# Fitting a nanobody to a DUF2442 domain

The surface this nanobody covers is a patchwork of helices, strands and loops, with aromatic rings and histidines lying beside acidic side chains. It belongs to a DUF2442 domain-containing protein from an unclassified Lacihabitans.

Target: MLKINKIINIEPFQITGIFNDGQIKKLDIFPIIQNHIHHKGVKNLLNESVFNNAQLGVFGEIFWSKIVESNDNHLMDYDISPEYFYNNGENVDS

Starting nanobody: QVQLVESGGGLVQAEGSLRLSCLVSGDLFSLNALGWYRQAPGKQREFVARIDSGGSTDYADSVRGRFTISKDNSKKTLYLQMGSLQPEDTAVYYCRLMYAWSYWGQGTQVTVSS

Modelled complex:
């Protein structure tokens, strides 16, 4: 199962992670945030202190807690799957 | 916009089988993990099965050996083959695509009678 084992660097708005296969990938998350900017709360990820709070989830995803507000006012996490990160990130030590 | 539409639910006798389908619209199907979750009345939504972009699978212990997750990239469809069904498998089954806040389908009801 493809997973991010560790976040090794966060530089808004880029994250570098080590995968369970040993690959190191760096992903620019700014275009992803911009594509979702119309959803309530997503613009808060453009705040550097909020972005720097990125976490690893139990399935090896990257997530930010309580970012997206649903239409019924529930706060939901914003996440990036390990597969998306792997397939769209650039190799750092290839 | 990504949409997930489940189908294949219904009423089935104990020890029976069902196959659930989830049609995923959009370009994210082949690049992301996909999964099945379920929620029985009065319970929290629980993990059932997951498949990653490379085809590796994981299952909850309660369904391991009885359920099989699979996908068809050309049809953008996720499947759950459910065998040896028991009344405790009764739930609404949801498919999930893990991207952004995780896209969810609206669910399909599975009811297993004794």
């Amino acid at each position: 199962m493809l997973k991010i084992n560790k976040i090794i660097n966060i530089e808004p708005f880029q994250i570098t992670g080590i995968f369970n296969d040993g690959q190191i990938k760096k992903l620019d998350i700014f275009p992803i945030i911009q594509n979702h900017i119309h959803h309530k709360g997503v613009k808060n990820l453009l705040n550097e202190s909020v972005f720097n709070n990125a976490q690893l989830g139990v399935f090896g995803e990257i997530f930010w807690s309580k970012i997206v507000e649903s239409n019924d006012n529930h706060l939901m996490d914003y996440d990036i799957s390990p597969e998306y990160f792997y397939n769209n990130g650039e190799n750092v030590d290839s | 916009q990504v949409q997930l539409v489940e189908s294949g639910g219904g009423l089935v006798q104990a020890e029976g089988s069902l196959r659930l389908s989830c049609l995923v619209s959009g370009d994210l199907f082949s690049l992301n993990a996909l999964g099945w979750y379920r929620q029985a009345p009065g319970k929290q939504r629980e993990f059932v099965a997951r498949i990653d972009s490379g085809g590796s699978t994981d299952y909850a212990d309660s369904v391991r050996g009885r359920f099989t997750i699979s996908k068809d990239n050309s049809k953008k469809t996720l499947y759950l083959q459910m065998g040896s069904l028991q009344p405790e498998d009764t739930a609404v089954y949801y498919c999930r695509l893990m991207y952004a806040w995780s896209y969810w389908g609206q669910g399909t009801q599975v009811t297993v009678s004794s």

Every structure and outcome here is computed by prediction, not measured in an assay. Numbering runs sequentially along each chain, without an antibody scheme. Substitutions are always in the binder, and each mutant is made from and compared with the running best, initially the starting nanobody.

## 1. S53A, Y99S, Y103Q

In CDR3, Tyr99 rests on target Tyr84 and Tyr103 grazes His36, while CDR2's Ser53 brushes Glu83. Do these substitutions compromise binding?

Prediction: Yes, they compromise it. No reliable pose emerges. Losing the Tyr99 ring may matter, but it is not tested alone.

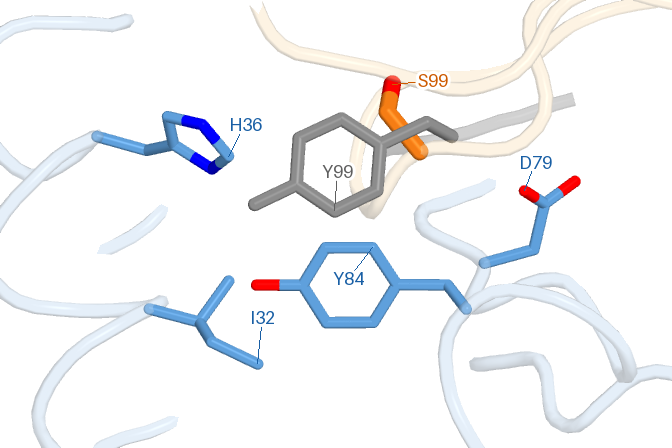
Y99S near target Ile32, His36, Asp79 and Tyr84, with the old side chain gray, the new one orange and target residues blue. These views use one predicted model apiece and draw its polar contacts as dashes; only those that persist from model to model count as bonds in the text.

## 2. N32E, T57A, D58Y

CDR1's Asn32 skims target Ser81, and CDR2's Thr57 and Asp58 just reach Met1. Does this mutant loosen the binder's hold?

Prediction: Yes, the hold is reduced, and the binder's placement is uncertain. Glu32 might be repelled by nearby target Glu83.

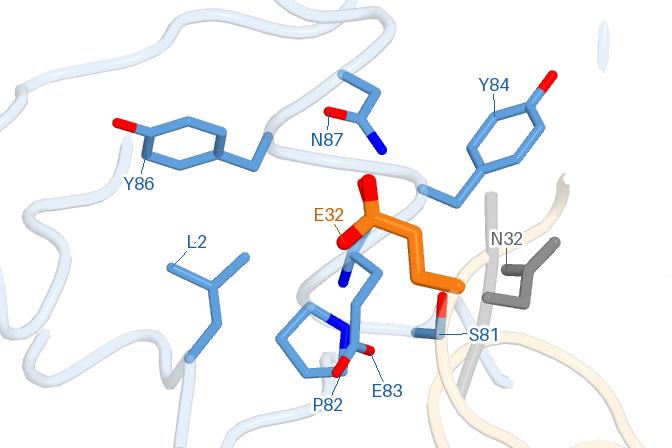
N32E, overlaid on the earlier pose, near target Ser81, Pro82, Glu83 and Tyr84.

## 3. A33N, A100D

CDR1's Ala33 hardly meets target Glu83, and CDR3's Ala100 lies loosely by His36, Tyr78 and Asp79. Would you expect these substitutions to destabilise the complex?

Prediction: No, it is likely stabilised greatly, and this becomes the running best. Asn33 hydrogen-bonds to Glu83. Asp100 hydrogen-bonds to His36, packs against Ile32 and Tyr84, and makes a backbone hydrogen bond to Tyr78. Both plausibly supply polar partners that alanine cannot.

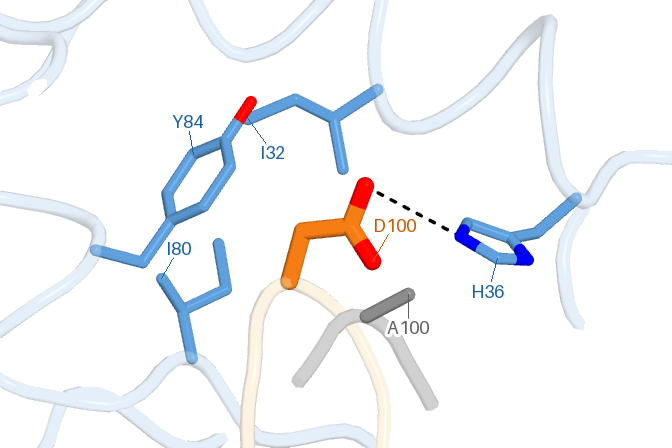
A100D among target Ile32, His36, Ile80 and Tyr84, with the old binder overlaid on the new pose.

## 4. R96K, D100F, Y103R

In CDR3, Arg96 forms a salt bridge with target Asp79, Asp100 bonds to His36, and Tyr103 grazes that histidine. Is this mutant a gain or a loss?

Prediction: Seemingly a large loss. Lys96 and Arg103 find no lasting partner. Phe100 packs widely but cannot hydrogen-bond to His36, and neighbouring Tyr99 loses its backbone bond to target Ser81. The ring may displace the loop.

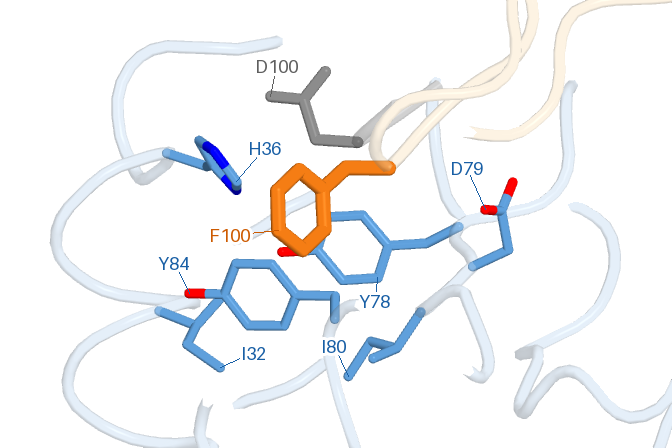
D100F among target Ile32, His36, Tyr78, Ile80 and Tyr84, with the old binder overlaid on the new pose.

## 5. N32K, D58E, R96H

Asn32 and Asp58 lightly touch target Ser81 and Phe59 respectively, and Arg96 pairs with Asp79. Should we worry about these substitutions?

Prediction: Yes, binding worsens. Glu58 gains a salt bridge to target Lys3, but Lys32 has no stable contact, His96 scarcely reaches Asp79, and Asp100 loses some packing. A looser CDR3 may outweigh the new bridge.

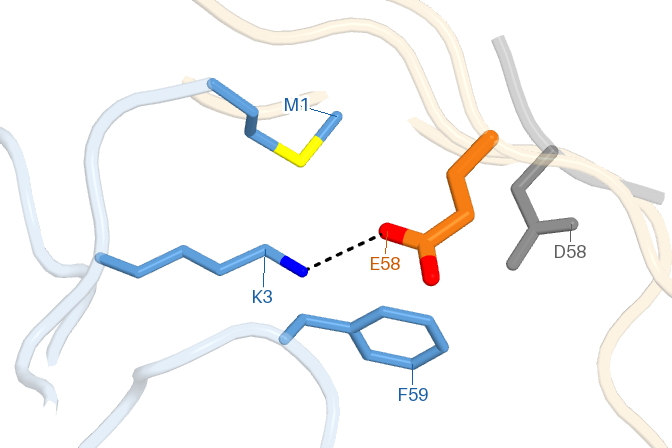
D58E beside target Met1, Lys3 and Phe59.

## 6. M98S

CDR3's Met98 lies across target Glu61, Asp79, Ile80 and Ser81. Does M98S compromise binding?

Prediction: Yes, severely, and no dependable pose is found. Serine is probably too short to fill the space methionine occupies.

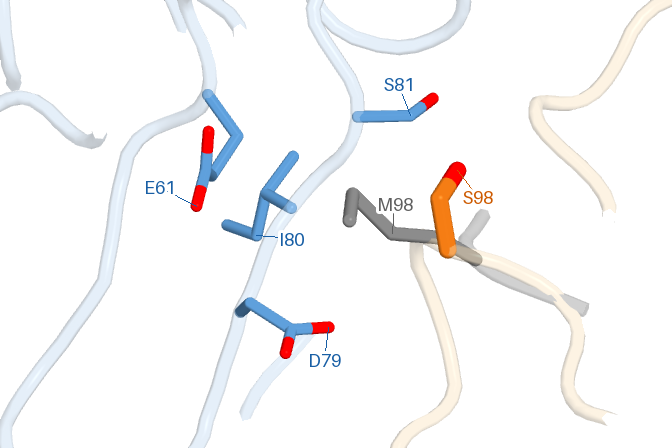
M98S, overlaid on the earlier pose, by target Glu61, Asp79, Ile80 and Ser81.

## 7. W101M

CDR3's Trp101 packs against target His36, His39 and Tyr78, and its backbone bonds to that of Asp79. Does W101M reduce the hold?

Prediction: No, the hold becomes firmer, giving a new running best. Met101 keeps the same packing partners, though the backbone bond goes. The contacts do not explain the gain, but a flexible chain may settle more easily among these rings.

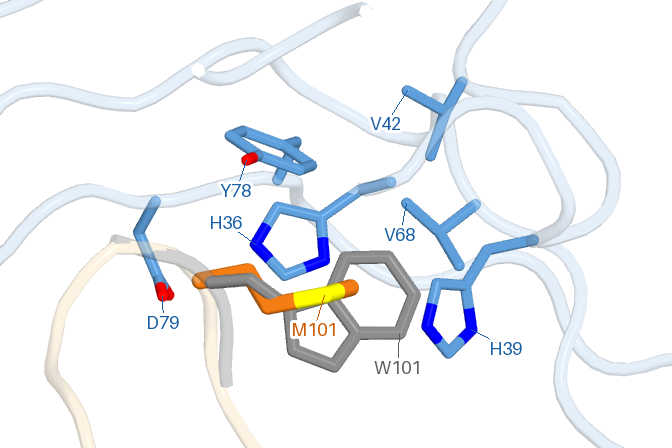
W101M against target His36, His39, Tyr78 and Asp79.

## 8. R96I, S102G

Arg96 and CDR3's Ser102 both engage target Asp79, through a salt bridge and hydrogen bonds respectively. Would you expect this pair to destabilise the complex?

Prediction: Yes, likely by a wide margin, leaving the pose unresolved. Neither new residue offers Asp79 a polar side chain, which may be the cause.

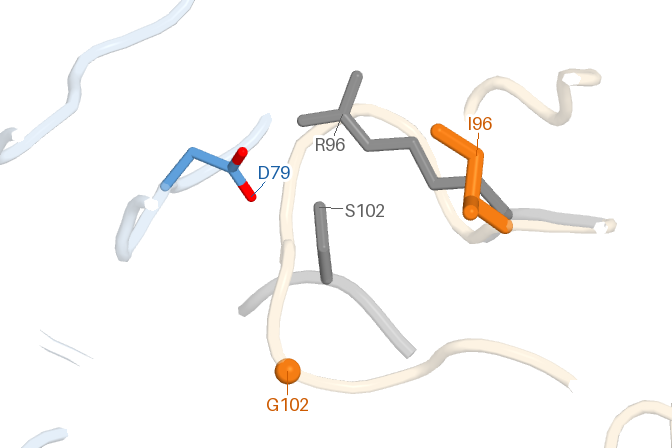
R96I and S102G, overlaid on the earlier pose, beside target Asp79.

## 9. N32G, S56N

Asn32 skims target Ser81, and CDR2's Ser56 brushes Met1. Is this mutant a gain or a loss?

Prediction: Seemingly a gain, and both substitutions are kept. Gly32 makes no steady contact, while Asn56 packs on Met1. Binder Tyr99 now also meets Glu83 and hydrogen-bonds to Asn87, suggesting a small shift that either substitution could cause.

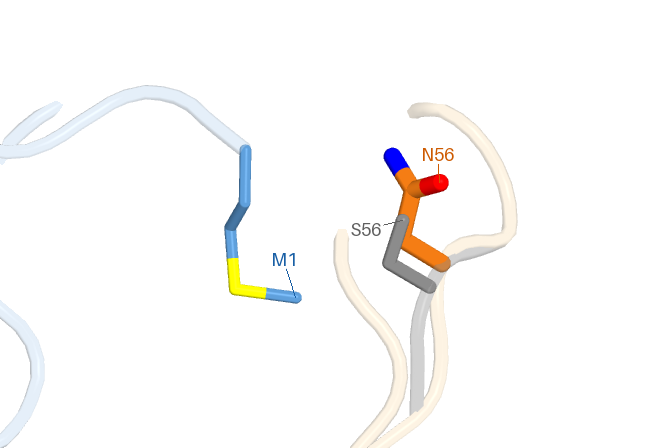
S56N next to target Met1.

## 10. S53W, N56G, Y99L

Ser53 brushes target Glu83 and Asn56 rests on Met1. Tyr99 packs on Glu83 and Tyr84 and bonds to Ser81 and Asn87. Is there cause for worry here?

Prediction: Yes, binding should worsen. Trp53 reaches Glu83 and Asn87, but Gly56 nearly lets go of Met1. Leu99 retains the Ser81 backbone bonds and Tyr84 packing while losing Glu83 and Asn87, so tyrosine's reach and hydroxyl may be missed.

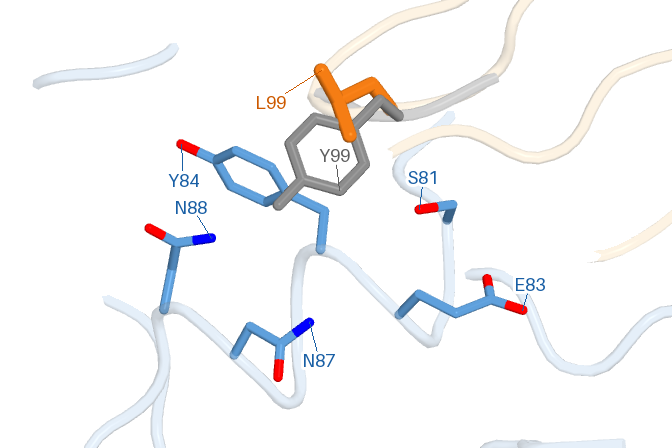
Y99L near target Ser81, Glu83, Tyr84 and Asn87.

## 11. L31S, D58Y, R96N

CDR1's Leu31 grazes target Glu83, Asp58 grazes Phe59, and Arg96 still pairs with Asp79. Do these substitutions compromise binding?

Prediction: No, this is an improvement, and all three carry forward. Tyr58 packs on Phe59, a natural meeting of rings, while Ser31 stays peripheral. Binder Ser53 gains hydrogen bonds to Glu83, and framework Arg45 meets Met76. Asn96 gives up the salt bridge, which appears dispensable here. No single substitution can claim the gain.

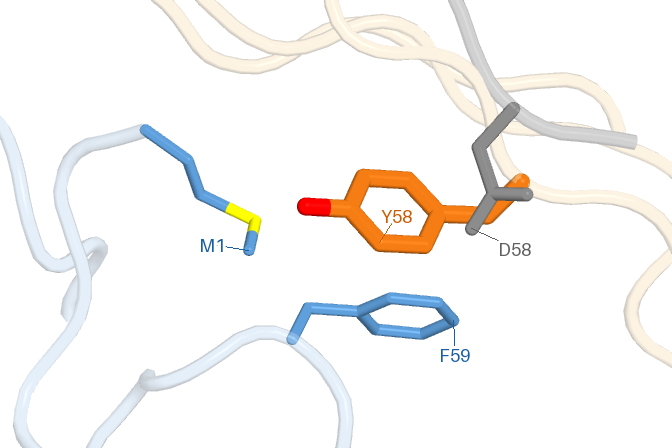
D58Y beside target Met1 and Phe59.

## 12. M101R, S102G

Met101 sits against target His36, His39 and Tyr78, and Ser102 hydrogen-bonds to Asp79. Does this mutant weaken the hold?

Prediction: Yes, the hold is much reduced. Arg101 keeps the packing and adds a hydrogen bond to His39, but Gly102 retains only the backbone bond to Asp79. Both mutants with S102G fare badly, which implicates the missing hydroxyl without isolating it.

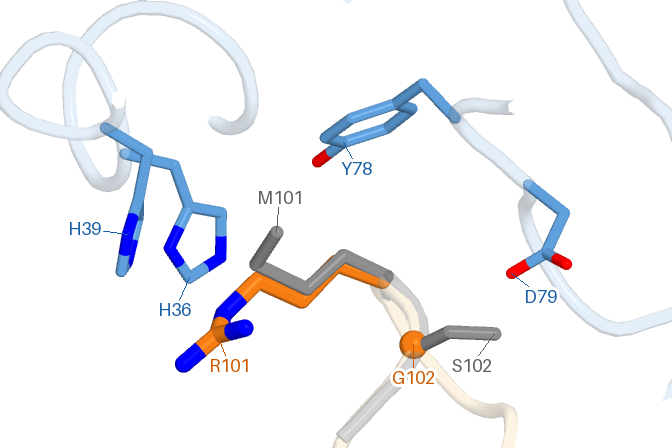
M101R and S102G by target His36, His39, Tyr78 and Asp79.

## 13. D100A, M101W

Asp100 bonds to target His36 and Tyr78, and Met101 packs against both and His39. Would you expect restoring the starting residues to destabilise the complex?

Prediction: Yes, likely a great deal. Trp101 adds contact with target Val42, but Ala100 loses His36, and binder Ser102 drops its backbone bond to Asp79. Undoing the earlier gain from methionine probably compounds the loss of aspartate's hydrogen bond.

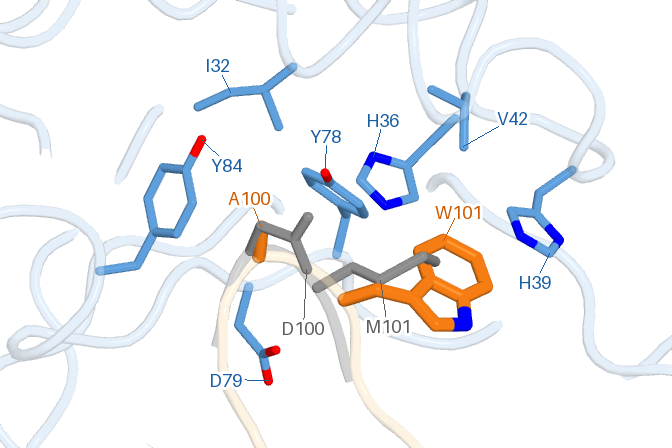
D100A and M101W near target His36, His39, Val42, Tyr78 and Tyr84.

## 14. N33S, D52G, Y103L

Asn33 hydrogen-bonds to target Glu83. CDR2's Asp52 lightly touches Met1 and Glu83, and Tyr103 grazes His36. Is this a gain or a loss?

Prediction: Seemingly a heavy loss, with no trustworthy pose. Serine may be too short to reach Glu83 from position 33, though the other substitutions could also disturb the loops.

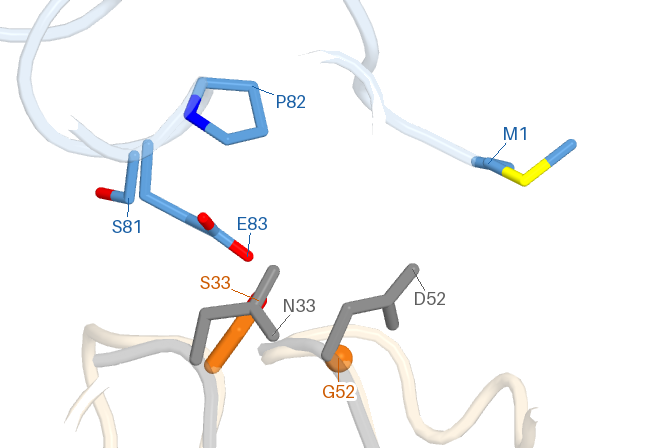
N33S and D52G, overlaid on the earlier pose, near target Met1, Ser81, Pro82 and Glu83.

## 15. M98Y

Met98 still spans target Glu61, Asp79, Ile80 and Ser81. Should we fear for binding with tyrosine here?

Prediction: Yes, binding worsens sharply. Tyr98 touches the same residues, but binder Asn33 and Ser53 lose some of their contact with Glu83. The rigid ring may tilt the binder. With serine also faring badly, this site seems to need a close match in size and shape.

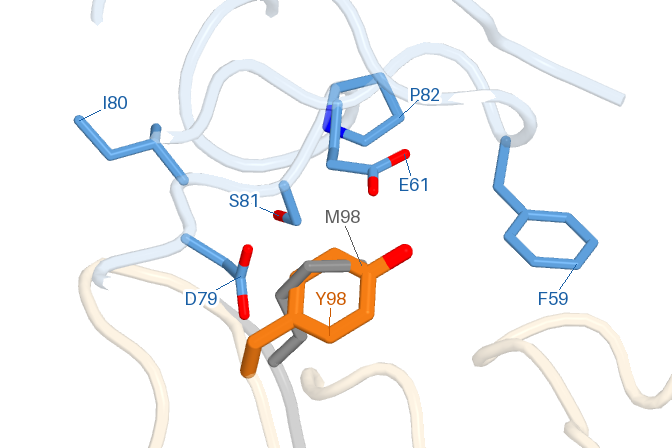
M98Y among target Phe59, Glu61, Asp79, Ile80 and Ser81.

## 16. S53Y

Ser53 hydrogen-bonds to target Glu83 through both side chain and backbone. Does S53Y compromise binding?

Prediction: Yes, it compromises it. Tyr53 packs on Glu83 without those bonds, and binder Tyr99 loses its contact there. A small hydroxyl side chain probably fits this carboxylate better than a ring.

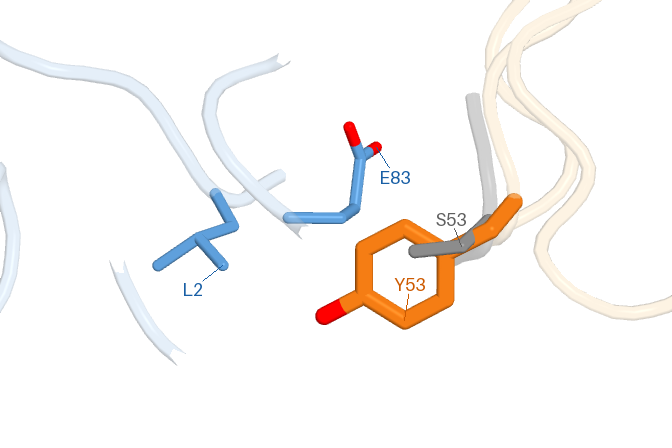
S53Y beside target Leu2 and Glu83.

## What the target wants

The best design overall is mutant 11, predicted to bind far better than the start, with a confidently modelled interface. It carries L31S, N32G, A33N, S56N, D58Y, R96N, A100D and W101M.

Final nanobody: QVQLVESGGGLVQAEGSLRLSCLVSGDLFSSGNLGWYRQAPGKQREFVARIDSGGNTYYADSVRGRFTISKDNSKKTLYLQMGSLQPEDTAVYYCNLMYDMSYWGQGTQVTVSS

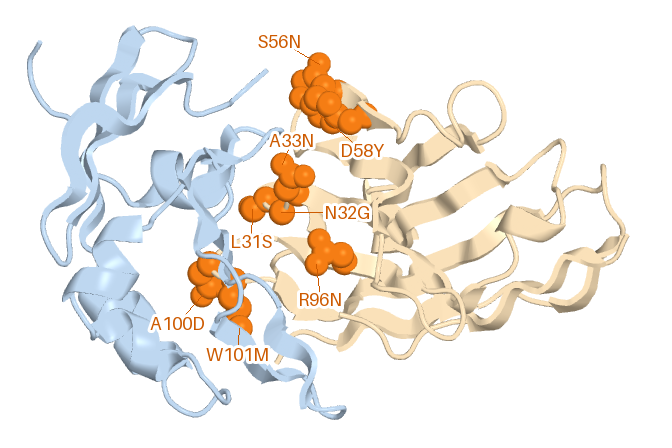
The final complex, with the target pale blue, the binder pale orange and side chains that differ from the start as orange spheres.

The predictions favor an interface carried by binder positions 98 to 102. Flexible methionines suit position 98, over target Glu61 and Asp79 to Ser81, and position 101, against His36, His39 and Tyr78. Tyr99 covers target Glu83 and Tyr84, Asp100 bonds to His36, and Ser102 bonds to Asp79.

Around this core, they favor small, neutral hydrogen-bond donors, Asn33 and Ser53, for target Glu83. Binder Phe47, Arg50 and Tyr58 pack on target Phe59, while Arg45 and Trp104 cover Met76.

The clearest things to avoid are serine or tyrosine at binder position 98 and a bulky ring at 53. Removing the polar side chains at 33, 100 or 102, or the ring at 99, also looks risky, though those changes come only in combination. Added contacts count for little in these predictions when existing hydrogen bonds are lost.